# A nanobody against a Rickettsieae PD-(D/E)XK nuclease family protein

A strand glycine, its backbone hydrogen-bonded to the nanobody's CDR3, marked the site on this PD-(D/E)XK nuclease family protein from Rickettsieae. Beside it lay a polar loop and the end of a helix.

Target sequence: MTLISQELKTEVTIGTNLNDDAKIGRIDLLAIDAKTITIIDYKSDANPPKNRQLVKESYIDQLNFYRHIVAKLYPDNEIICKILWLEGSSFMTIRHC

Starting nanobody: EVQLLESGGGLVQAGDSLRLSCAASGRLSDVFIMGWFRQAPGKEREFVAAILRLADSTYYADSVKGRFTISRDNAKNTVYLQMNSLKPEDTAIYYCAASRVLLLSVRLRPSQVAYWGQGTQVTVSS

Backbone model:
Amino acid sequence: MTLISQELKTEVTIGTNLNDDAKIGRIDLLAIDAKTITIIDYKSDANPPKNRQLVKESYIDQLNFYRHIVAKLYPDNEIICKILWLEGSSFMTIRHC
Amino acid sequence: EVQLLESGGGLVQAGDSLRLSCAASGRLSDVFIMGWFRQAPGKEREFVAAILRLADSTYYADSVKGRFTISRDNAKNTVYLQMNSLKPEDTAIYYCAASRVLLLSVRLRPSQVAYWGQGTQVTVSS
């Protein structure tokens, strides 16, 4: 079976609240296909952590914010979160964000 | 740019149904939410309903919940508003709206709308 084409979106404004004090964030890269949505957040840290246990909690909290919104809006898709560490150009998957 | 063209408005009696259509054209890749607002004479535009372009998540204003149904046909880039059990209070110009913001509730505020249609009149007489 041939997979359905993927839509890639950059700099996606995302929010949880409808009033003027709404919490608003921005997803760096959002990939949407038939089964999976991938959230990618870019980080410019000079010394990226070597494993996800060492990732700043604030980065995990940011991804959890995005995942929460995207999962509710797209209940039929698997949501995958990744960090792209710009220093060294490496991806890290955050499965329990 | 995105252009939105509404159709399906008209004059009906209380209790009747109408179906509005909003045909979208242009660069839709950045549009996440499409929906409907309405504006009665002398009032502000108010949110009616919205749906995601790439999923079935929806949101409805309390005043229309249970009576109106929003849907889409992505092959035609068209969003529909099925309006049942119409009341005189539903009389308004109905505007199609499109947004580039991804919101948890799908509900839009006017300031979050990137593109508006020209509007179609719905008049419900008693």

All structures were computed, and every change in binding reflects a prediction of the variant's interface rather than a measurement. Numbering ran sequentially along each chain, not by an antibody scheme. Each round edited the best nanobody so far, called the reference.

## CDR1 and CDR2 at the hydrophobic patch

Round 1 changed Phe32 to Ala and Ala55 to Trp. Phe32 had rested on target Lys9, Val12 and Leu30, and Ala55 on target Tyr74. The predicted outcome was a large loss of binding. No reliable pose emerged; a cavity at 32 or crowding at 55 could have been responsible.

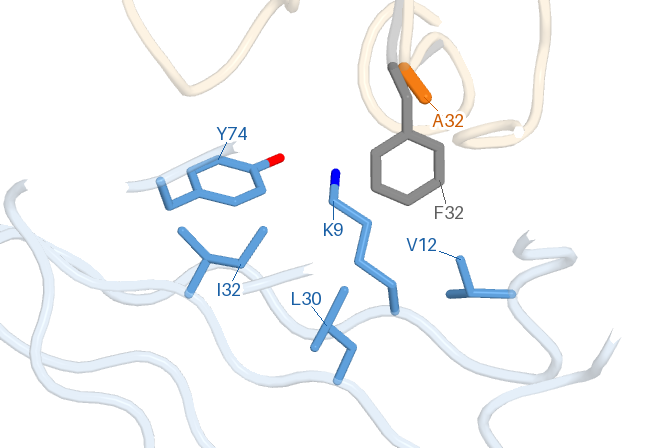
Phe32 to Ala, overlaid on the reference pose, with the old side chain gray, the new one orange and target residues, including Lys9, Val12 and Leu30, blue. The close-ups each come from a single predicted structure, whose polar contacts are dashed; the text counts only contacts that most of the models share.

Round 2 changed Ala55 to Thr, against target Tyr74, and Arg107 to Pro, at a position without a steady partner. The variant showed a loss in computed affinity. Its placement was uncertain, perhaps because threonine needed more room or proline distorted CDR3.

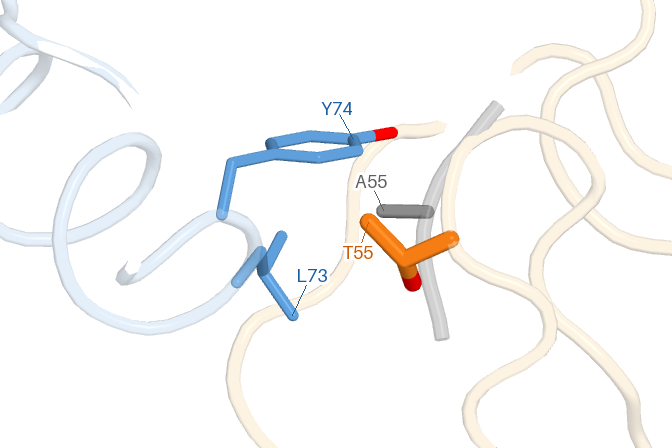
Ala55 to Thr beside target Leu73 and Tyr74.

Round 3 combined Arg53 to Asp, Ala55 to Thr and Leu104 to Phe. Arg53 had formed a salt bridge with target Glu7, Ala55 had touched target Tyr74, and Leu104 had bonded to target Gly15 while contacting Thr16, Ile69 and Lys72. The edits were predicted to impair binding severely. No dependable complex resulted, though aspartate would plausibly repel Glu7.

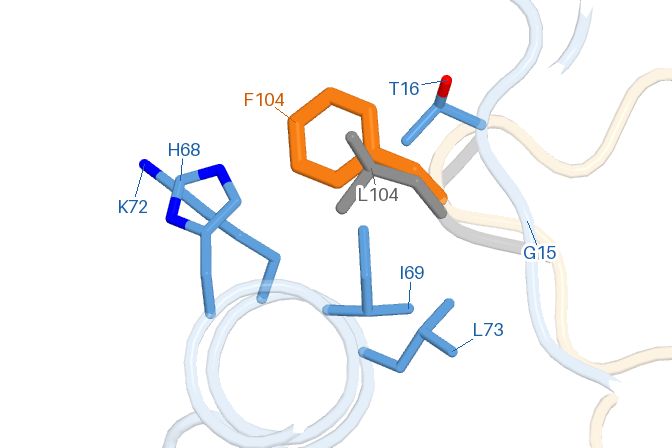
Leu104 to Phe near target Thr16, Ile69 and Lys72.

## CDR3 along the target strand

Round 4 made Phe32 to Leu, Val101 to Ile and Leu103 to Ser. Phe32 had covered the patch around target Val12, Val101 had met target Thr13, and Leu103 had grazed target Gly15, Leu18 and Leu73. The prediction was a loss of affinity. The pose was unresolved; reduced hydrophobic surface at 32 or 103 was one possible cause.

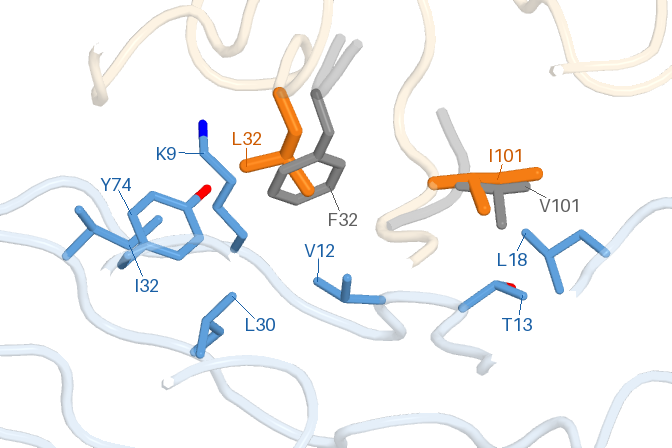
Phe32 to Leu and Val101 to Ile near target Val12, Thr13 and Leu30.

Round 5 changed Arg53 to His and Leu102 to Gly. Arg53 had paired with target Glu7. Leu102 had made backbone hydrogen bonds to target Thr13 and Gly15, its side chain against Ile14, Leu73 and Tyr74. The modelled grip loosened, and no pose was trustworthy. Glycine probably removed a hydrophobic link between the target's strand and helix.

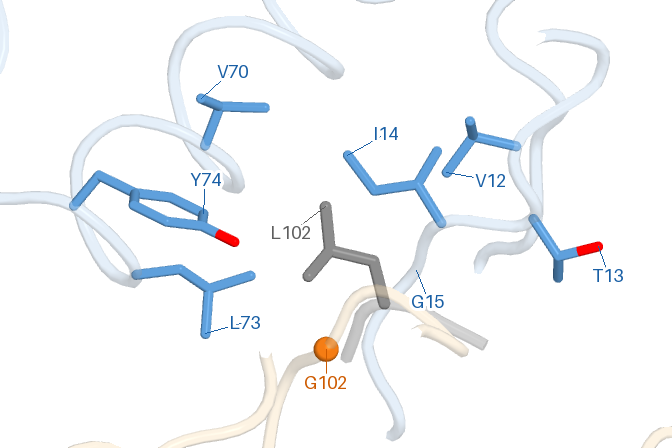
Leu102 to Gly among target Ile14, Leu73 and Tyr74.

Round 6 tried Leu52 to Tyr, Ser57 to Thr and Leu102 to Glu. Both leucines had leaned on target Leu73 and Tyr74, and Ser57 had hydrogen-bonded to the Leu73 backbone. The prediction flagged this variant as far looser than the reference. Its contacts could not be assigned, but burying a carboxylate at 102 seemed a likely cost.

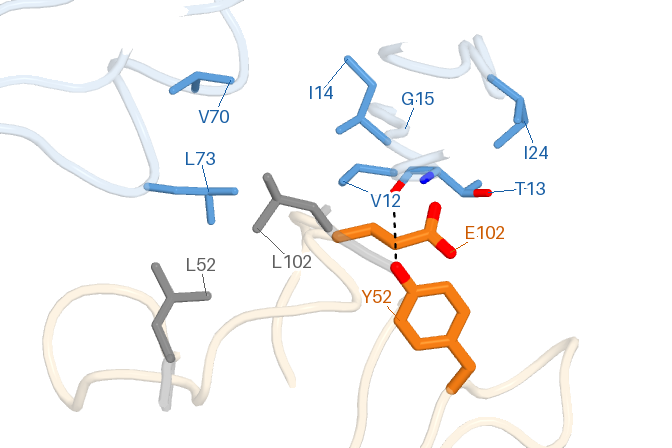
Leu102 to Glu and Leu52 to Tyr near target Ile14, Val70 and Leu73.

Round 7 changed Ser57 to Arg and Leu103 to Trp. The serine had bonded to target Leu73, while the leucine had only brushed the target. The outcome was a predicted gain in binding, and both edits entered the reference. Trp103 spread over target Gly15, Thr16, Asn17 and Ile24. Arg57 touched Leu73 without the hydrogen bond, and the binder's Arg53 lost its salt bridge. The indole was the likelier benefit, since a glycine leaves room for a flat ring to lie against the backbone.

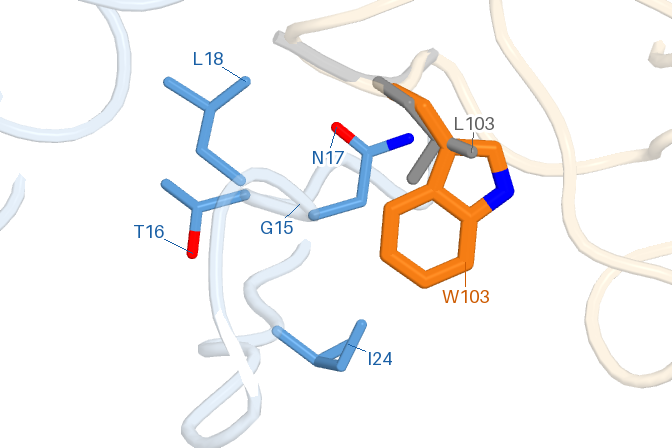
Leu103 to Trp beside target Gly15, Thr16, Asn17 and Ile24.

Round 8 changed Arg57 to His and Val101 to Ile. Arg57 had touched target Leu73, and Val101 target Thr13 and Ile14. The variant showed no real change in computed affinity, so the reference stayed. His57 restored the bond to the Leu73 backbone and Ile101 kept valine's partners, apparently with little net effect.

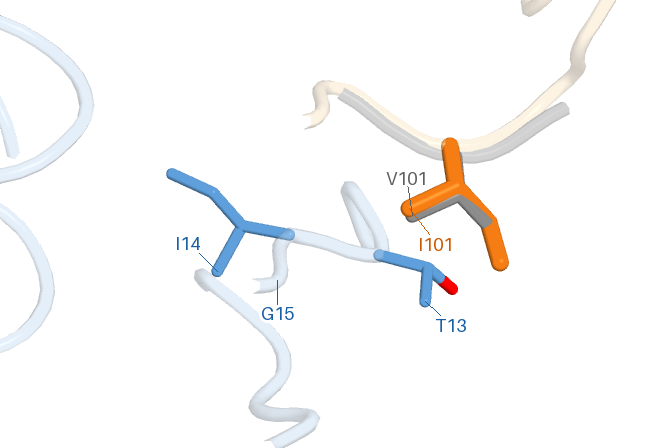
Val101 to Ile beside target Thr13, Ile14 and Gly15.

Round 9 made Ser29 to Tyr and Trp103 to Asn. Ser29 had bonded through its backbone to target Lys9, and Trp103 had covered the surface around target Gly15. Binding was predicted to suffer greatly, and no credible pose remained. This fitted a role for the indole, although tyrosine's bulk could also have interfered.

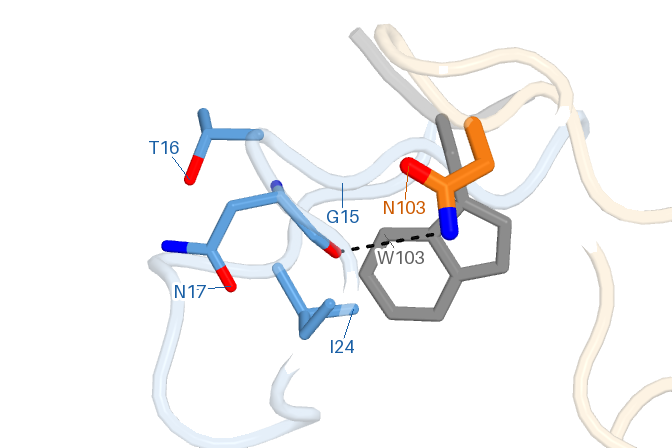
Trp103 to Asn near target Gly15, Asn17 and Ile24.

## The helix face and its neighbours

Round 10 combined Leu54 to Gly, Leu102 to Pro and Leu104 to Tyr. Leu54 had touched target Glu7, Leu102 had paired with the target strand, and Leu104 had reached target His68, Ile69 and Lys72. The prediction was a large loss of affinity, with no settled pose. Proline lacks an amide hydrogen and may have broken the strand pairing.

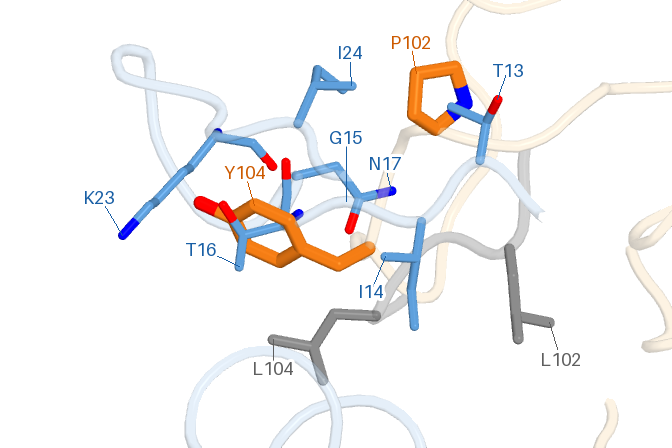
Leu104 to Tyr and Leu102 to Pro, overlaid on the reference pose, near target Thr13, Ile14 and Gly15.

Round 11 made Arg57 to Thr, Leu104 to Glu and Ser105 to Asn. Arg57 had rested on target Leu73, Leu104 had lain against the helix, and the Ser105 backbone had bonded to target Asn17. The modelled grip tightened, and all three edits were kept. Glu104 retained the backbone bond to target Gly15 and added a hydrogen bond to His68 and a salt bridge with Lys72. Thr57 bonded to the Leu73 backbone, and Asn105 reached target Leu18. Matching the helix's positive charge probably helped, though no edit was isolated.

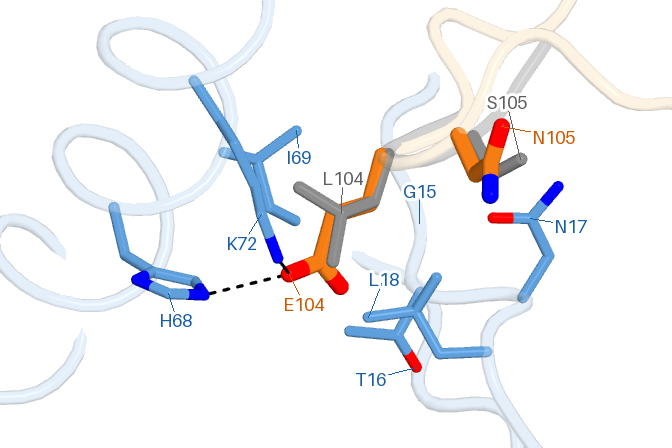
Leu104 to Glu and Ser105 to Asn near target Leu18, His68 and Lys72.

Round 12 changed Ile33 to Thr and Val101 to Ile. Ile33 had no lasting target contact, and Val101 had sat on target Thr13 and Ile14. The variant was flagged as looser in the prediction. Neither position changed partners, though the binder's Leu102 left target Val12. The contacts explained little; Ile33 may have supported the loops indirectly.

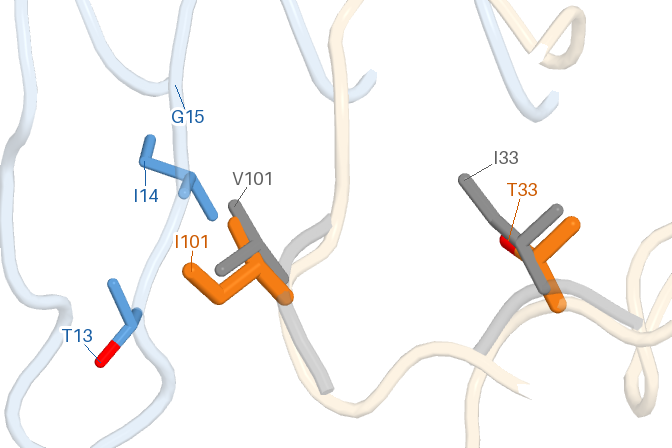
Val101 to Ile and Ile33 to Thr, with target Thr13, Ile14 and Gly15.

## The Asn17 loop and the CDR1 flank

Round 13 changed Thr57 to Val and Asn105 to Arg. Thr57 had bonded to target Leu73, and Asn105 had engaged target Asn17 and Leu18. The outcome was a large predicted loss of binding. Arg105 kept those contacts, but Val57 scarcely reached Leu73, and the binder's Leu102 lost target Tyr74. Valine resembles threonine without its hydroxyl, which suggested that the hydrogen bond mattered here, although Arg57 had earlier managed without it.

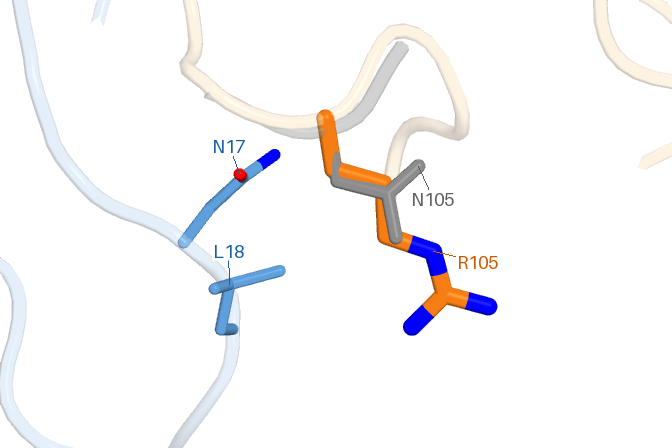
Asn105 to Arg beside target Asn17 and Leu18.

Round 14 made Phe32 to Asn and Gln112 to Glu. Phe32 had lain on target Lys9 and Val12, while Gln112 had skimmed target Asn17. The variant lost computed affinity. Glu112 hydrogen-bonded to Asn17, but the binder's Asn105 lost its own bond there, and Asn32 made only faint contact. Losing the aromatic ring probably outweighed any gain.

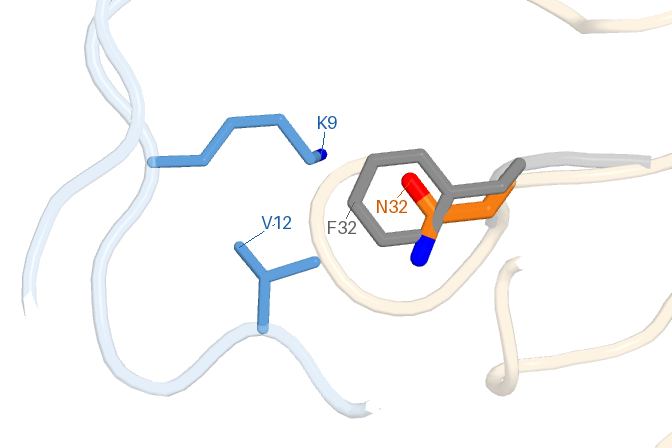
Phe32 to Asn beside target Lys9 and Val12.

Round 15 paired Met34 to Leu with Gln112 to Glu. Met34 had no steady target partner, and Gln112 only a glancing contact with target Asn17. The pair was predicted to improve binding and was carried forward. Glu112 again bonded to Asn17, the binder's Arg53 regained target Glu7, and Leu34 stayed out of contact. Both bonds had also appeared in round 14, so the difference presumably lay in keeping Phe32 or in an indirect effect of Leu34.

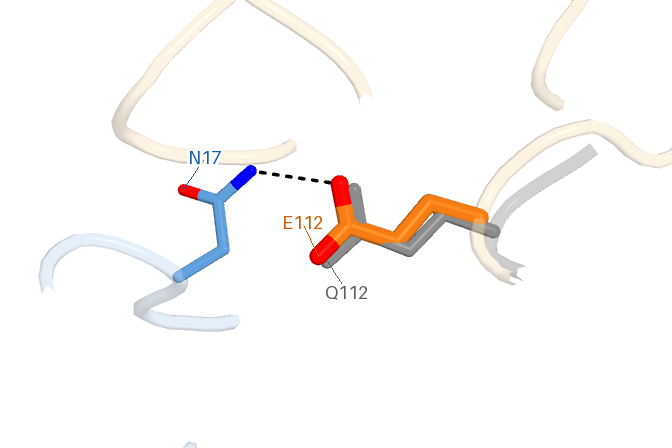
Gln112 to Glu beside target Asn17.

Round 16 changed Phe32 to Asn and Leu102 to Ala. Phe32 had covered target Lys9, Val12 and Leu30, and Leu102 target Ile14, Leu73 and Tyr74. The prediction was a steep fall in affinity. No convincing pose was found, probably because both hydrophobic anchors had shrunk together.

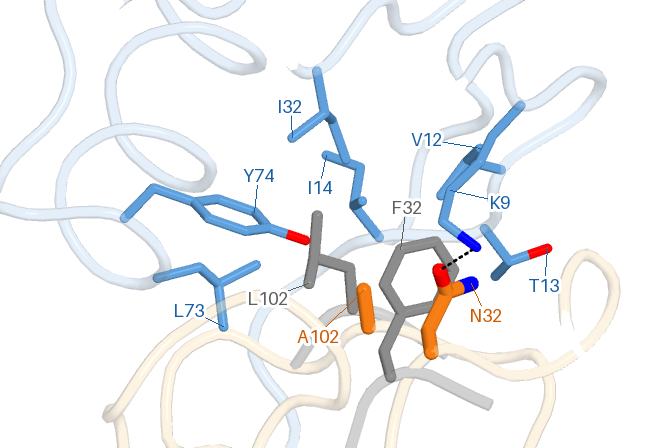
Leu102 to Ala and Phe32 to Asn near target Val12, Ile14, Leu73 and Tyr74.

Round 17 made Ser29 to Gly and Glu112 to Ala. The Ser29 backbone had bonded to target Lys9, and Glu112 to target Asn17. The modelled grip loosened sharply. Gly29 kept its bond, but Ala112 lost contact, and the binder's Asn105 bond to Asn17 and Arg53 salt bridge also disappeared. Removing the carboxylate was a plausible cause, as was added flexibility in CDR1.

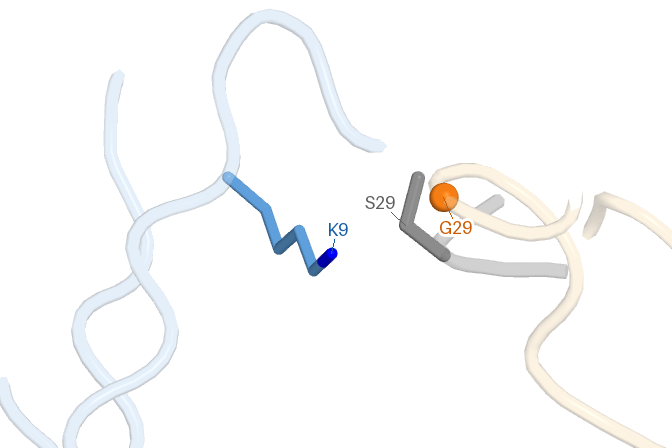
Ser29 to Gly beside target Lys9.

## The whole interface

The round 15 design was best overall, with predicted binding far better than the start. It carried Met34 to Leu, Ser57 to Thr, Leu103 to Trp, Leu104 to Glu, Ser105 to Asn and Gln112 to Glu.

Final nanobody: EVQLLESGGGLVQAGDSLRLSCAASGRLSDVFILGWFRQAPGKEREFVAAILRLADTTYYADSVKGRFTISRDNAKNTVYLQMNSLKPEDTAIYYCAASRVLWENVRLRPSEVAYWGQGTQVTVSS

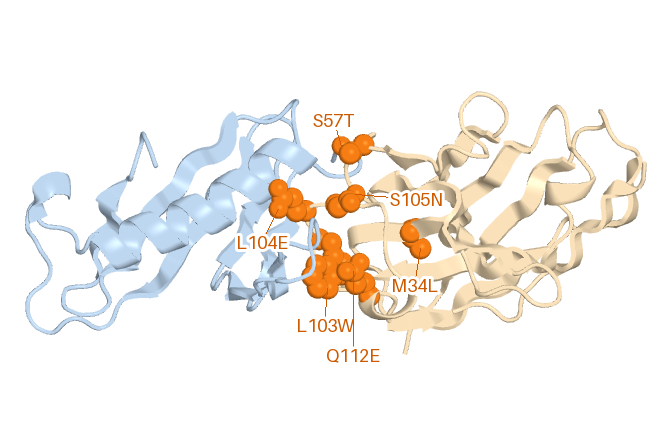
The final complex, with the target pale blue, the binder pale orange and side chains that differ from the start as orange spheres.

The predictions favored a CDR3 backbone paired with target Thr13 and Gly15, carrying leucine at 102 between strand and helix, a broad aromatic at 103, and glutamate at 104 facing target His68 and Lys72. Around that core, they favored binder Phe32 on the hydrophobic patch, a small residue at 55, a hydrogen-bond donor at 57 for target Leu73, and glutamate at 112 for target Asn17.

Variants fared worse when they shrank binder positions 32, 102 or 103, put charge or proline at 102, enlarged 55, or placed an aromatic at 104. Because edits always came in groups, each preference remained an inference.